Client: What is the target, and where does the binder sit on it?

Consultant: It is an acyl-CoA dehydrogenase/oxidase C-terminal domain-containing protein from Actinomycetes, possibly a single domain. The site combines an extended N-terminal segment with loops, strands and helices further along the chain. All structures and effects here come from a prediction model rather than measurement, so real binding may differ.

Client: The target sequence is: MSPTAVSARPGPPGGPAPSGPATPFGFPRRLDALHADVLREDAGGPPGRRVPSPDGLVLLAAADRDGSSPGRFGLACRPATPEELAVPAPAREAFGAGLLALHCDLVEHTVRHALDHLGARTSGGADLLSRQLVQAGLADAALVLLEERAGGPPAGRDALGRAHLRLVAAGRTLLRLLGASGFLADGPGGELHAAEIAVNVYAHPGSEG

The starting 72-residue minibinder is: SDEWEYWSEKLVLSRATQYTVFIYKNGKEVAFATIVIDKEGNATVQSVEIYDEDVTEEEIDAVIEAIIKQLQ

This is the structural model for those sequences.
Amino acid sequence: MSPTAVSARPGPPGGPAPSGPATPFGFPRRLDALHADVLREDAGGPPGRRVPSPDGLVLLAAADRDGSSPGRFGLACRPATPEELAVPAPAREAFGAGLLALHCDLVEHTVRHALDHLGARTSGGADLLSRQLVQAGLADAALVLLEERAGGPPAGRDALGRAHLRLVAAGRTLLRLLGASGFLADGPGGELHAAEIAVNVYAHPGSEG
Amino acid sequence: SDEWEYWSEKLVLSRATQYTVFIYKNGKEVAFATIVIDKEGNATVQSVEIYDEDVTEEEIDAVIEAIIKQLQ
């Protein structure tokens, strides 16, 4: 028996460039607003700056689908400018706290979407077991959300990273409940992935993972 | 038999490279995955999102394993 074969495509994803995933929560727009909000308090620098990641990158909303990675999810990533690299630690810390709050808000949005979508569906006897598993998954995600919101800002980069990872896992649980519908035009799948990208850029697990 | 293809978008970070891979079955995009390969070559599949109802997790897992071998 042969192993699974896969070949690299010579070109970019998909056929005619579809519109990027819908952003009903607005994660890219809210990410841009977060940049602006935290830098307004550090108003000594030029306008239009963004908060840099530990790797000297900036993640921001894409103006359109210009092919920048990760453009499929409404985001662009670029090197920080010298002015952005000079952004002081208090603003970077405020951005970290704000990004976690944004991630919580997205998971909450996803819980509401799942409740609405799954609450409108009915079917036969196997559905009772599926509904019990759905309720457990929703409860698990809601508990993560409540725990992350009840605590104060996580102390340090590692605690912040672990908080984001719990939210990522909650989002993935919610997507499993939604199945393929999570990636329909108004589904949350694209924005949950955008948040995972933001975690990889800004809260990448360090040596402790 | 099925024909599998992929396209990847690469984001180089200081400790690892993140690949967002888009997976095609018989010319149709059916899934994406996020794969992080650290500087020692250890691959971690961070997420898998399947948006085609006719594709199984087992199929996608096998394709991802083959993709990782090609990325390394």
């Amino acid at each position: 028996m042969s192993p699974t074969a896969v070949s690299a495509r010579p070109g970019p994803p998909g056929g005619p460039a579809p519109s990027g995933p819908a952003t009903p929560f607005g994660f890219p727009r809210r990410l841009d607003a977060l940049h602006a909000d935290v830098l307004r308090e550090d108003a000594g620098g030029p306008p239009g700056r963004r908060v840099p990641s530990p790797d000297g990158l900036v993640l921001l909303a894409a103006a359109d689908r210009d092919g920048s990675s990760p453009g499929r999810f409404g985001l662009a990533c670029r090197p920080a400018t010298p002015e952005e690299l000079a952004v002081p630690a208090p603003a970077r810390e405020a951005f970290g706290a704000g990004l976690l709050a944004l991630h919580c808000d997205l998971v909450e949005h996803t819980v509401r979407h799942a409740l609405d979508h799954l609450g409108a569906r009915t079917s036969g006897g196997a559905d009772l077991l599926s509904r019990q598993l759905v309720q457990a998954g929703l409860a698990d995600a809601a508990l993560v959300l409540l725990e992350e919101r009840a605590g104060g800002p996580p102390a340090g980069r590692d605690a912040l990273g672990r908080a984001h990872l719990r939210l990522v896992a909650a989002g993935r649980t919610l997507l499993r409940l939604l199945g393929a519908s999570g990636f329909l035009a108004d589904g949350p799948g694209g924005e949950l992935h955008a948040a995972e990208i933001a975690v990889n850029v800004y809260a990448h697990p360090g040596s402790e993972g | 038999s099925d024909e599998w293809e992929y396209w990847s978008e690469k984001l180089v970070l200081s400790r690892a490279t993140q690949y967002t891979v888009f997976i095609y079955k018989n010319g149709k995009e059916v899934a994406f995955a996020t794969i992080v390969i650290d500087k020692e070559g250890n691959a971690t599949v961070q997420s898998v999102e399947i948006y085609d109802e006719d594709v199984t997790e087992e199929e996608i897992d096998a394709v991802i394993e083959a993709i990782i071998k090609q990325l390394q």

How do they meet?

Consultant: The binder's first strand pairs with the target's N-terminal segment, Trp4 and Tyr6 making backbone hydrogen bonds to target Ser7 and Arg9. Binder Phe22 and Phe32 lie against target Phe73, and the binder's helix covers target Val6.

Client: What does V36M do in the binder's third strand?

Consultant: It is predicted to strengthen binding greatly. Val36 has no lasting contact with the target, while the longer methionine just reaches target Asn200, and binder Gln18 stops resting against that residue. So light a touch hardly explains the size of the gain. Met36 enters the parent sequence, the best design so far and the base for further mutations.

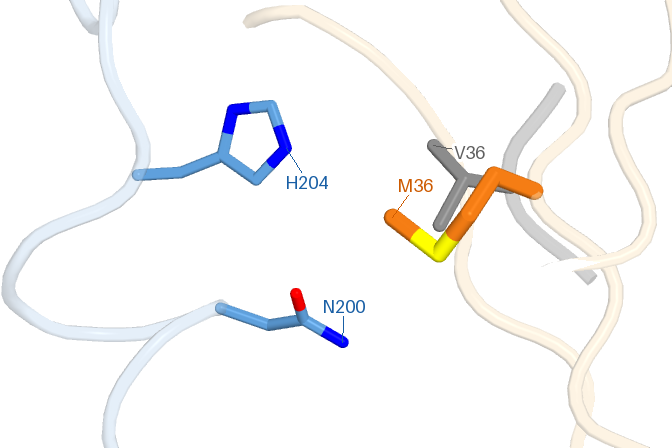
V36M near target Asn200 and His204, with the old side chain gray, the new one orange and target residues blue. Only one of the repeated predictions is pictured each time, with dashes for its possible hydrogen bonds; the description keeps to bonds found in a majority of the models.

Client: And K10H in the first strand with F22T in the second?

Consultant: The predicted effect is negative, so the parent stays. Neither residue at position 10 engages the target steadily. Phe22 lies against target Arg72 and Phe73, whereas threonine only hydrogen-bonds to Arg72, which binder Phe32 now also meets. Lost aromatic packing is a plausible cause, though the mutations are not separated.

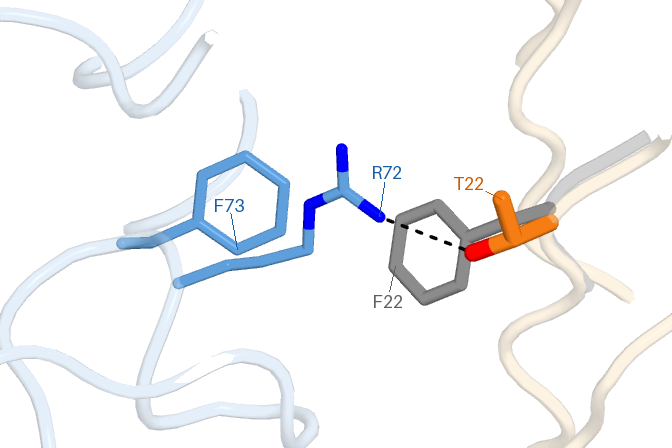
F22T beside target Arg72 and Phe73.

Client: How does E9S in the first strand fare?

Consultant: Predicted affinity decreases sharply. Glu9 rests against target Ser69 in the parent, but the serine variant cannot be placed reliably on the target. Glutamate's reach or its charge may matter near target Arg72, and it is retained.

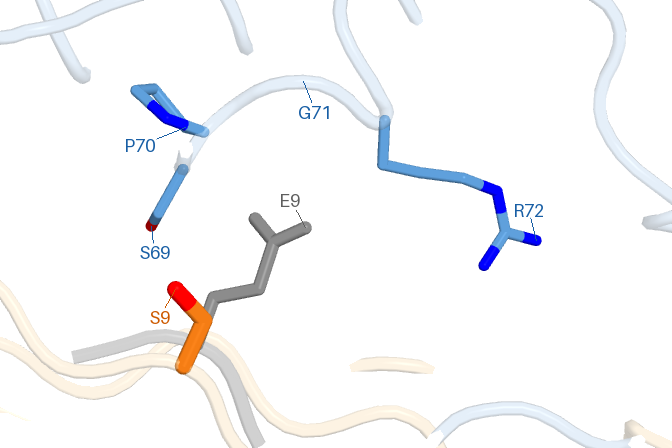
E9S laid onto the parent's pose, near target Ser69, Pro70 and Arg72.

Client: What about L11F, further along that strand?

Consultant: It is computed to be unfavorable. Leu11 sits against target Cys77; phenylalanine instead meets target Leu75, Ala76 and Ile197. Binder Glu9 and Thr20 also gain contacts, but more contacts need not mean a better fit. Leucine's smaller, flexible side chain probably suits this spot better, and it stays.

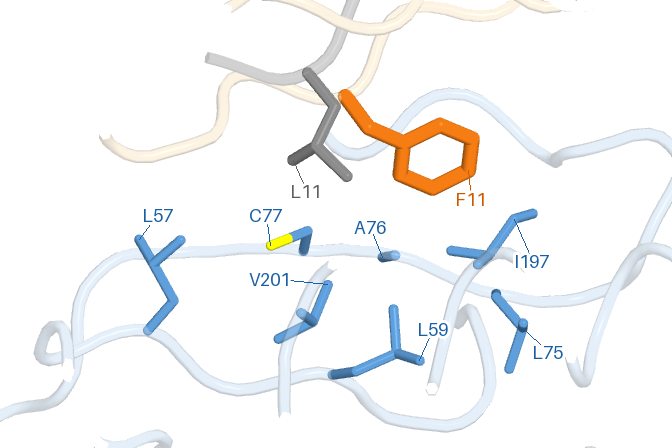
L11F among target Leu75, Ala76, Cys77 and Ile197.

Client: Suppose the first strand takes Y6L, K10L and L13R together.

Consultant: That is predicted to impair binding severely, and the variant, which has no dependable placement, is dropped. In the parent, Tyr6 lies along target Val6, Ser7 and Ala8, Leu13 meets target Asn200, and Lys10 has no regular partner. Removing the ring or putting a charge at position 13 could each do harm, but the blame cannot be divided.

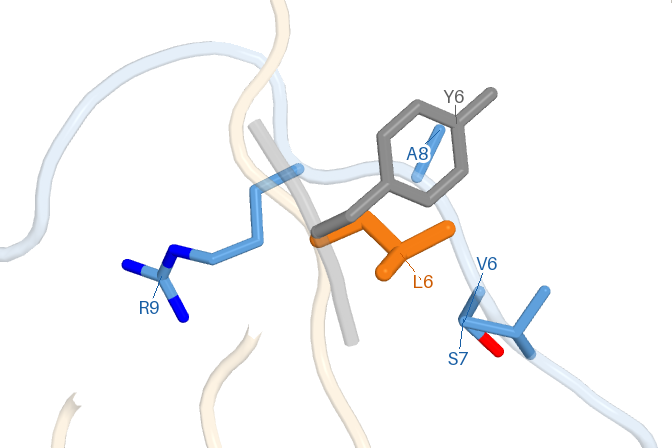
Y6L laid onto the parent's pose, alongside target Val6 through Arg9.

Client: What happens with E5T in the first strand and R15W in the loop after it?

Consultant: Predicted affinity increases, and both join the parent sequence. Thr5 gives up glutamate's salt bridge to target Arg9 but lies against target Ser7 and Arg9. Arg15 only grazes the target loop from His204 to Ser207, while tryptophan settles against Asn200, His204 and Ser207. Its broad ring may supply the gain, although this pair alone cannot show that.

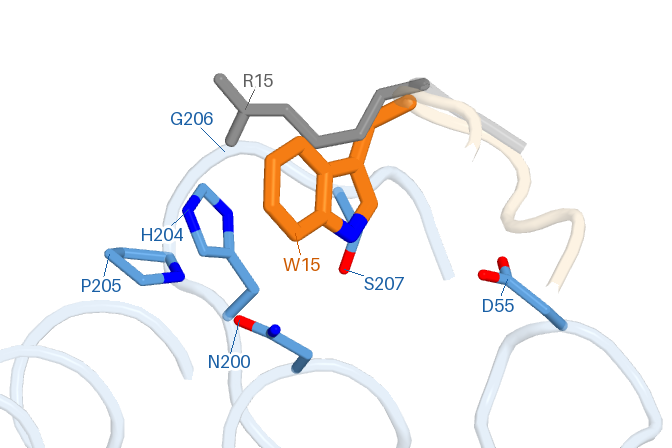
R15W beside target Asn200, His204 and Ser207.

Client: And S14A, next door in the same loop?

Consultant: It is predicted to improve binding and is carried forward. Ser14 hydrogen-bonds to target Asp55 through both backbone and side chain; alanine simply rests against it. The contacts do not explain the gain, though exposed hydrogen bonds often contribute little because water competes for them.

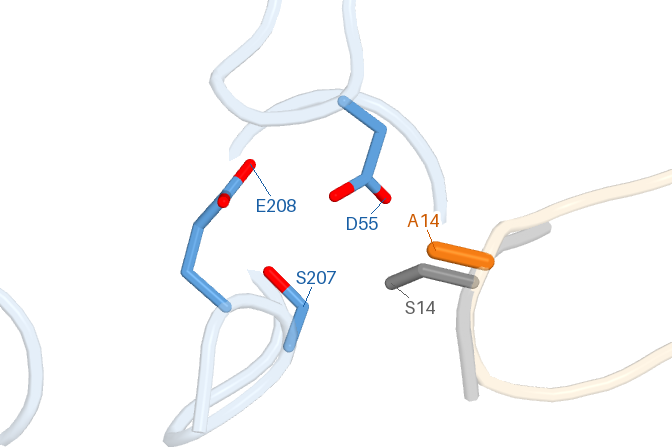
S14A near target Asp55 and Ser207.

Client: What does pairing E9Q with L11G do to the first strand?

Consultant: The predicted effect is strongly negative, with no trustworthy bound arrangement, so neither is kept. In the current parent, Glu9 lies against target Arg72 and hydrogen-bonds to its backbone, while Leu11 covers target Cys77. Glutamine removes a charge, and glycine removes a hydrophobic side chain and tends to loosen strands. Either could be responsible.

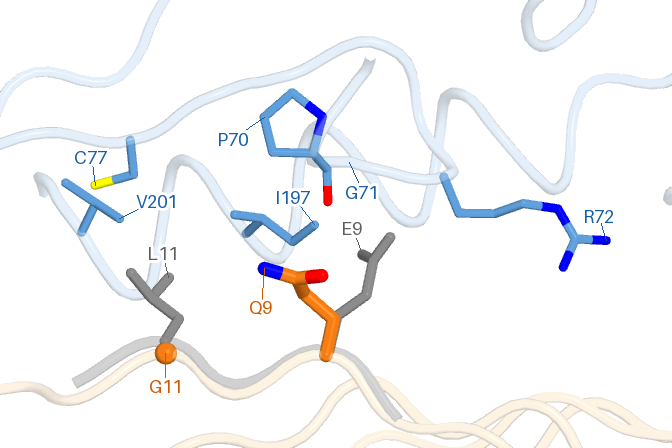
E9Q and L11G laid onto the parent's pose, near target Arg72, Cys77 and Ile197.

Client: How about T20Q in the second strand?

Consultant: It is predicted to weaken binding greatly, and the parent is unchanged. Glutamine keeps threonine's contact with target Phe73 and adds Ile197. Elsewhere, binder Glu49 gains target His193 and binder Thr5 loses target Ser7. These changes offer no clear explanation; a longer polar side chain may be costly to bury beside hydrophobic residues.

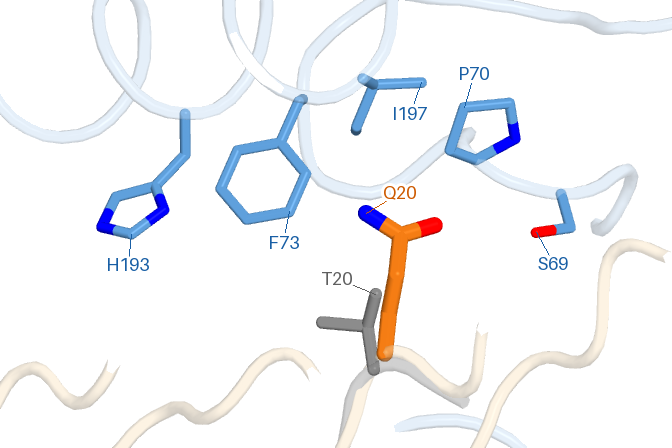
T20Q near target Phe73, His193 and Ile197.

Client: Back in the first strand, what does E9Y do?

Consultant: It is computed to be highly unfavorable. Tyrosine lies against target Ser69 and Pro70, abandoning glutamate's contact and hydrogen bond with target Arg72. Since both small serine and bulky tyrosine fare poorly, glutamate's particular combination of length and charge seems to matter. Glu9 remains.

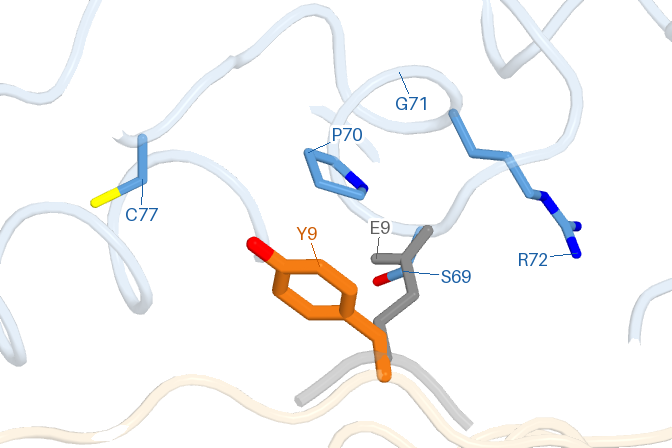
E9Y beside target Ser69, Pro70 and Arg72.

Client: What if W15R puts arginine back in the loop?

Consultant: Predicted affinity decreases steeply. Trp15 lies against target Asn200 and His204 and hydrogen-bonds to the Asn200 backbone, whereas arginine merely brushes target Ser207. This variant isolates position 15, supporting tryptophan as the useful half of its earlier pairing with E5T. The parent keeps it.

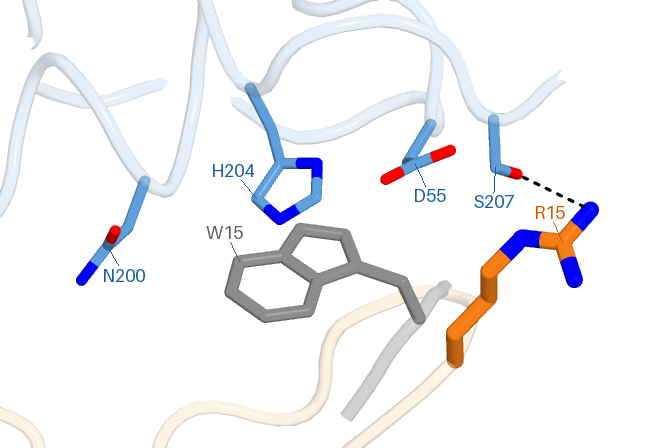
W15R near target Asn200, His204 and Ser207.

Client: And F22D in the second strand with Q70Y in the helix?

Consultant: Together they are predicted to impair binding greatly and are set aside. Asp22 forms a salt bridge with target Arg72 but loses the ring's contact with Phe73. Tyr70 leans on target Val6 in place of glutamine's hydrogen bond to its backbone, and binder Val63 loses hold of Val6. Both variants that make position 22 polar do worse, suggesting a preference for the ring, although each carries another mutation.

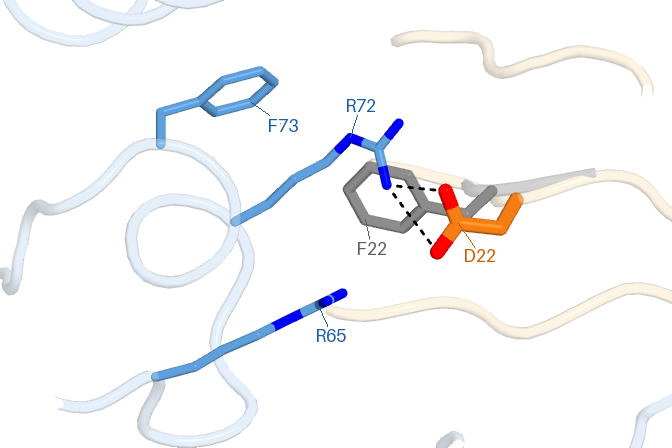
F22D near target Arg65, Arg72 and Phe73.

Client: What about F32V and T34Y, both in the third strand?

Consultant: The predicted effect is very negative, so neither is adopted. Phe32 nestles against target Phe73, Phe183 and His193, and Thr34 skims His193. In the variant the binder shifts, with Val32 meeting target Arg176 and Tyr34 meeting target Arg172, while binder Glu9 loses its hydrogen bond to target Arg72. Shrinking one side chain and enlarging its neighbor may unseat the sheet from the aromatic patch.

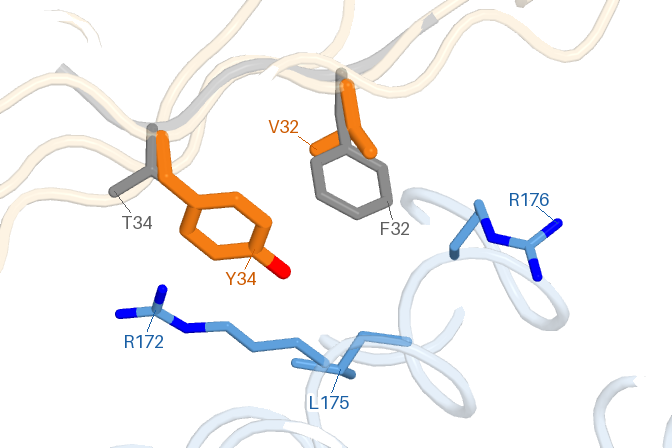
F32V and T34Y near target Arg172 and Arg176, with the parent laid onto the new pose.

Client: How do W15Y in the loop and F32L in the third strand compare with the parent?

Consultant: They are predicted to weaken binding, and the parent stands. Tyr15 keeps the hydrogen bond to target Asn200 and the contact with His204, but no longer lies against Asn200. Leu32 reaches the same target residues as phenylalanine, while binder Glu9 loses target Arg72. The smaller side chains may fill their places less fully, though their separate effects are unknown.

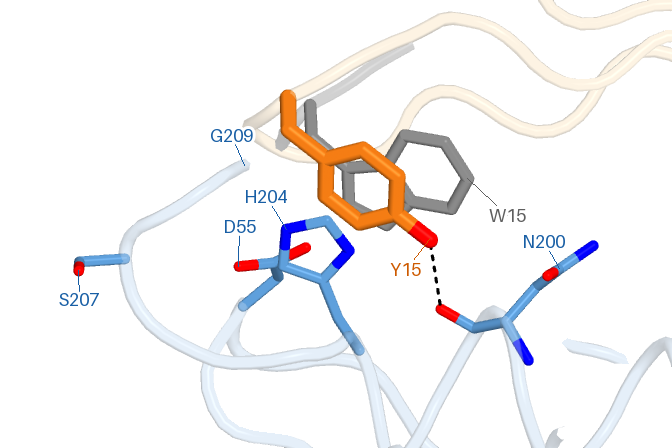
W15Y beside target Asn200 and His204.

Client: What comes of T5E, T20S and S47Y, in the first, second and fourth strands?

Consultant: The combination is computed to be favorable, and all three are kept. Glu5 restores the salt bridge with target Arg9. Ser20 trades threonine's contact with target Phe73 for a hydrogen bond to target Ser69. Ser47 only skims the target, whereas tyrosine lies against target Phe73, Phe183, Gly190 and His193. Binder Glu9 also moves from target Arg72 to Ser68. Filling the aromatic patch is a plausible explanation, but no mutation is isolated.

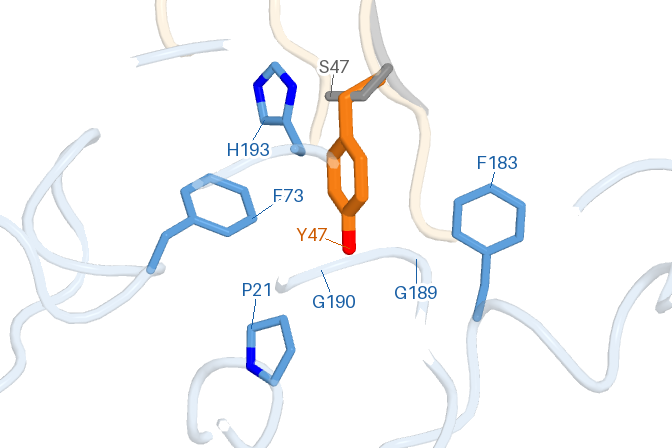
S47Y among target Phe73, Phe183, Gly190 and His193, with the parent laid onto the new pose.

Client: Which design is best overall?

Consultant: That last variant, with predicted binding far stronger than at the start. Its net mutations are S14A, R15W, T20S, V36M and S47Y, and its sequence is: SDEWEYWSEKLVLAWATQYSVFIYKNGKEVAFATIMIDKEGNATVQYVEIYDEDVTEEEIDAVIEAIIKQLQ

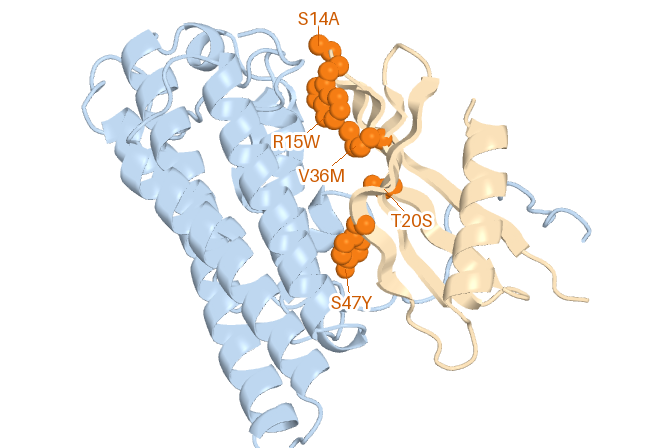
The final complex, with the target pale blue, the binder pale orange and side chains that differ from the start as orange spheres.

Client: So what does this target want from a binder?

Consultant: The predictions favor a first strand that pairs with target Ser7 and Arg9 through Trp4 and Tyr6, with glutamate at binder position 9 and leucine at 11 facing target Cys77. Alanine is preferred at 14, and around target Asn200, tryptophan at 15 and methionine at 36. Single mutations support the choices at those five positions.

Combined mutations suggest, less firmly, aromatic side chains at binder positions 22, 32 and 47. In the final design, Tyr47 occupies the patch around target Phe183 and His193, Phe32 lies against target Ser69, Arg72 and Phe73, and Phe22 meets target Gly67 and Ser68. A small hydroxyl-bearing residue appears to suit position 20.

The predictions argue against replacing binder Glu9, and against phenylalanine at 11, arginine at 15 or glutamine at 20. They also caution against shrinking Phe32 or trading the Phe22 ring for a polar group, even one that gains a hydrogen bond or salt bridge.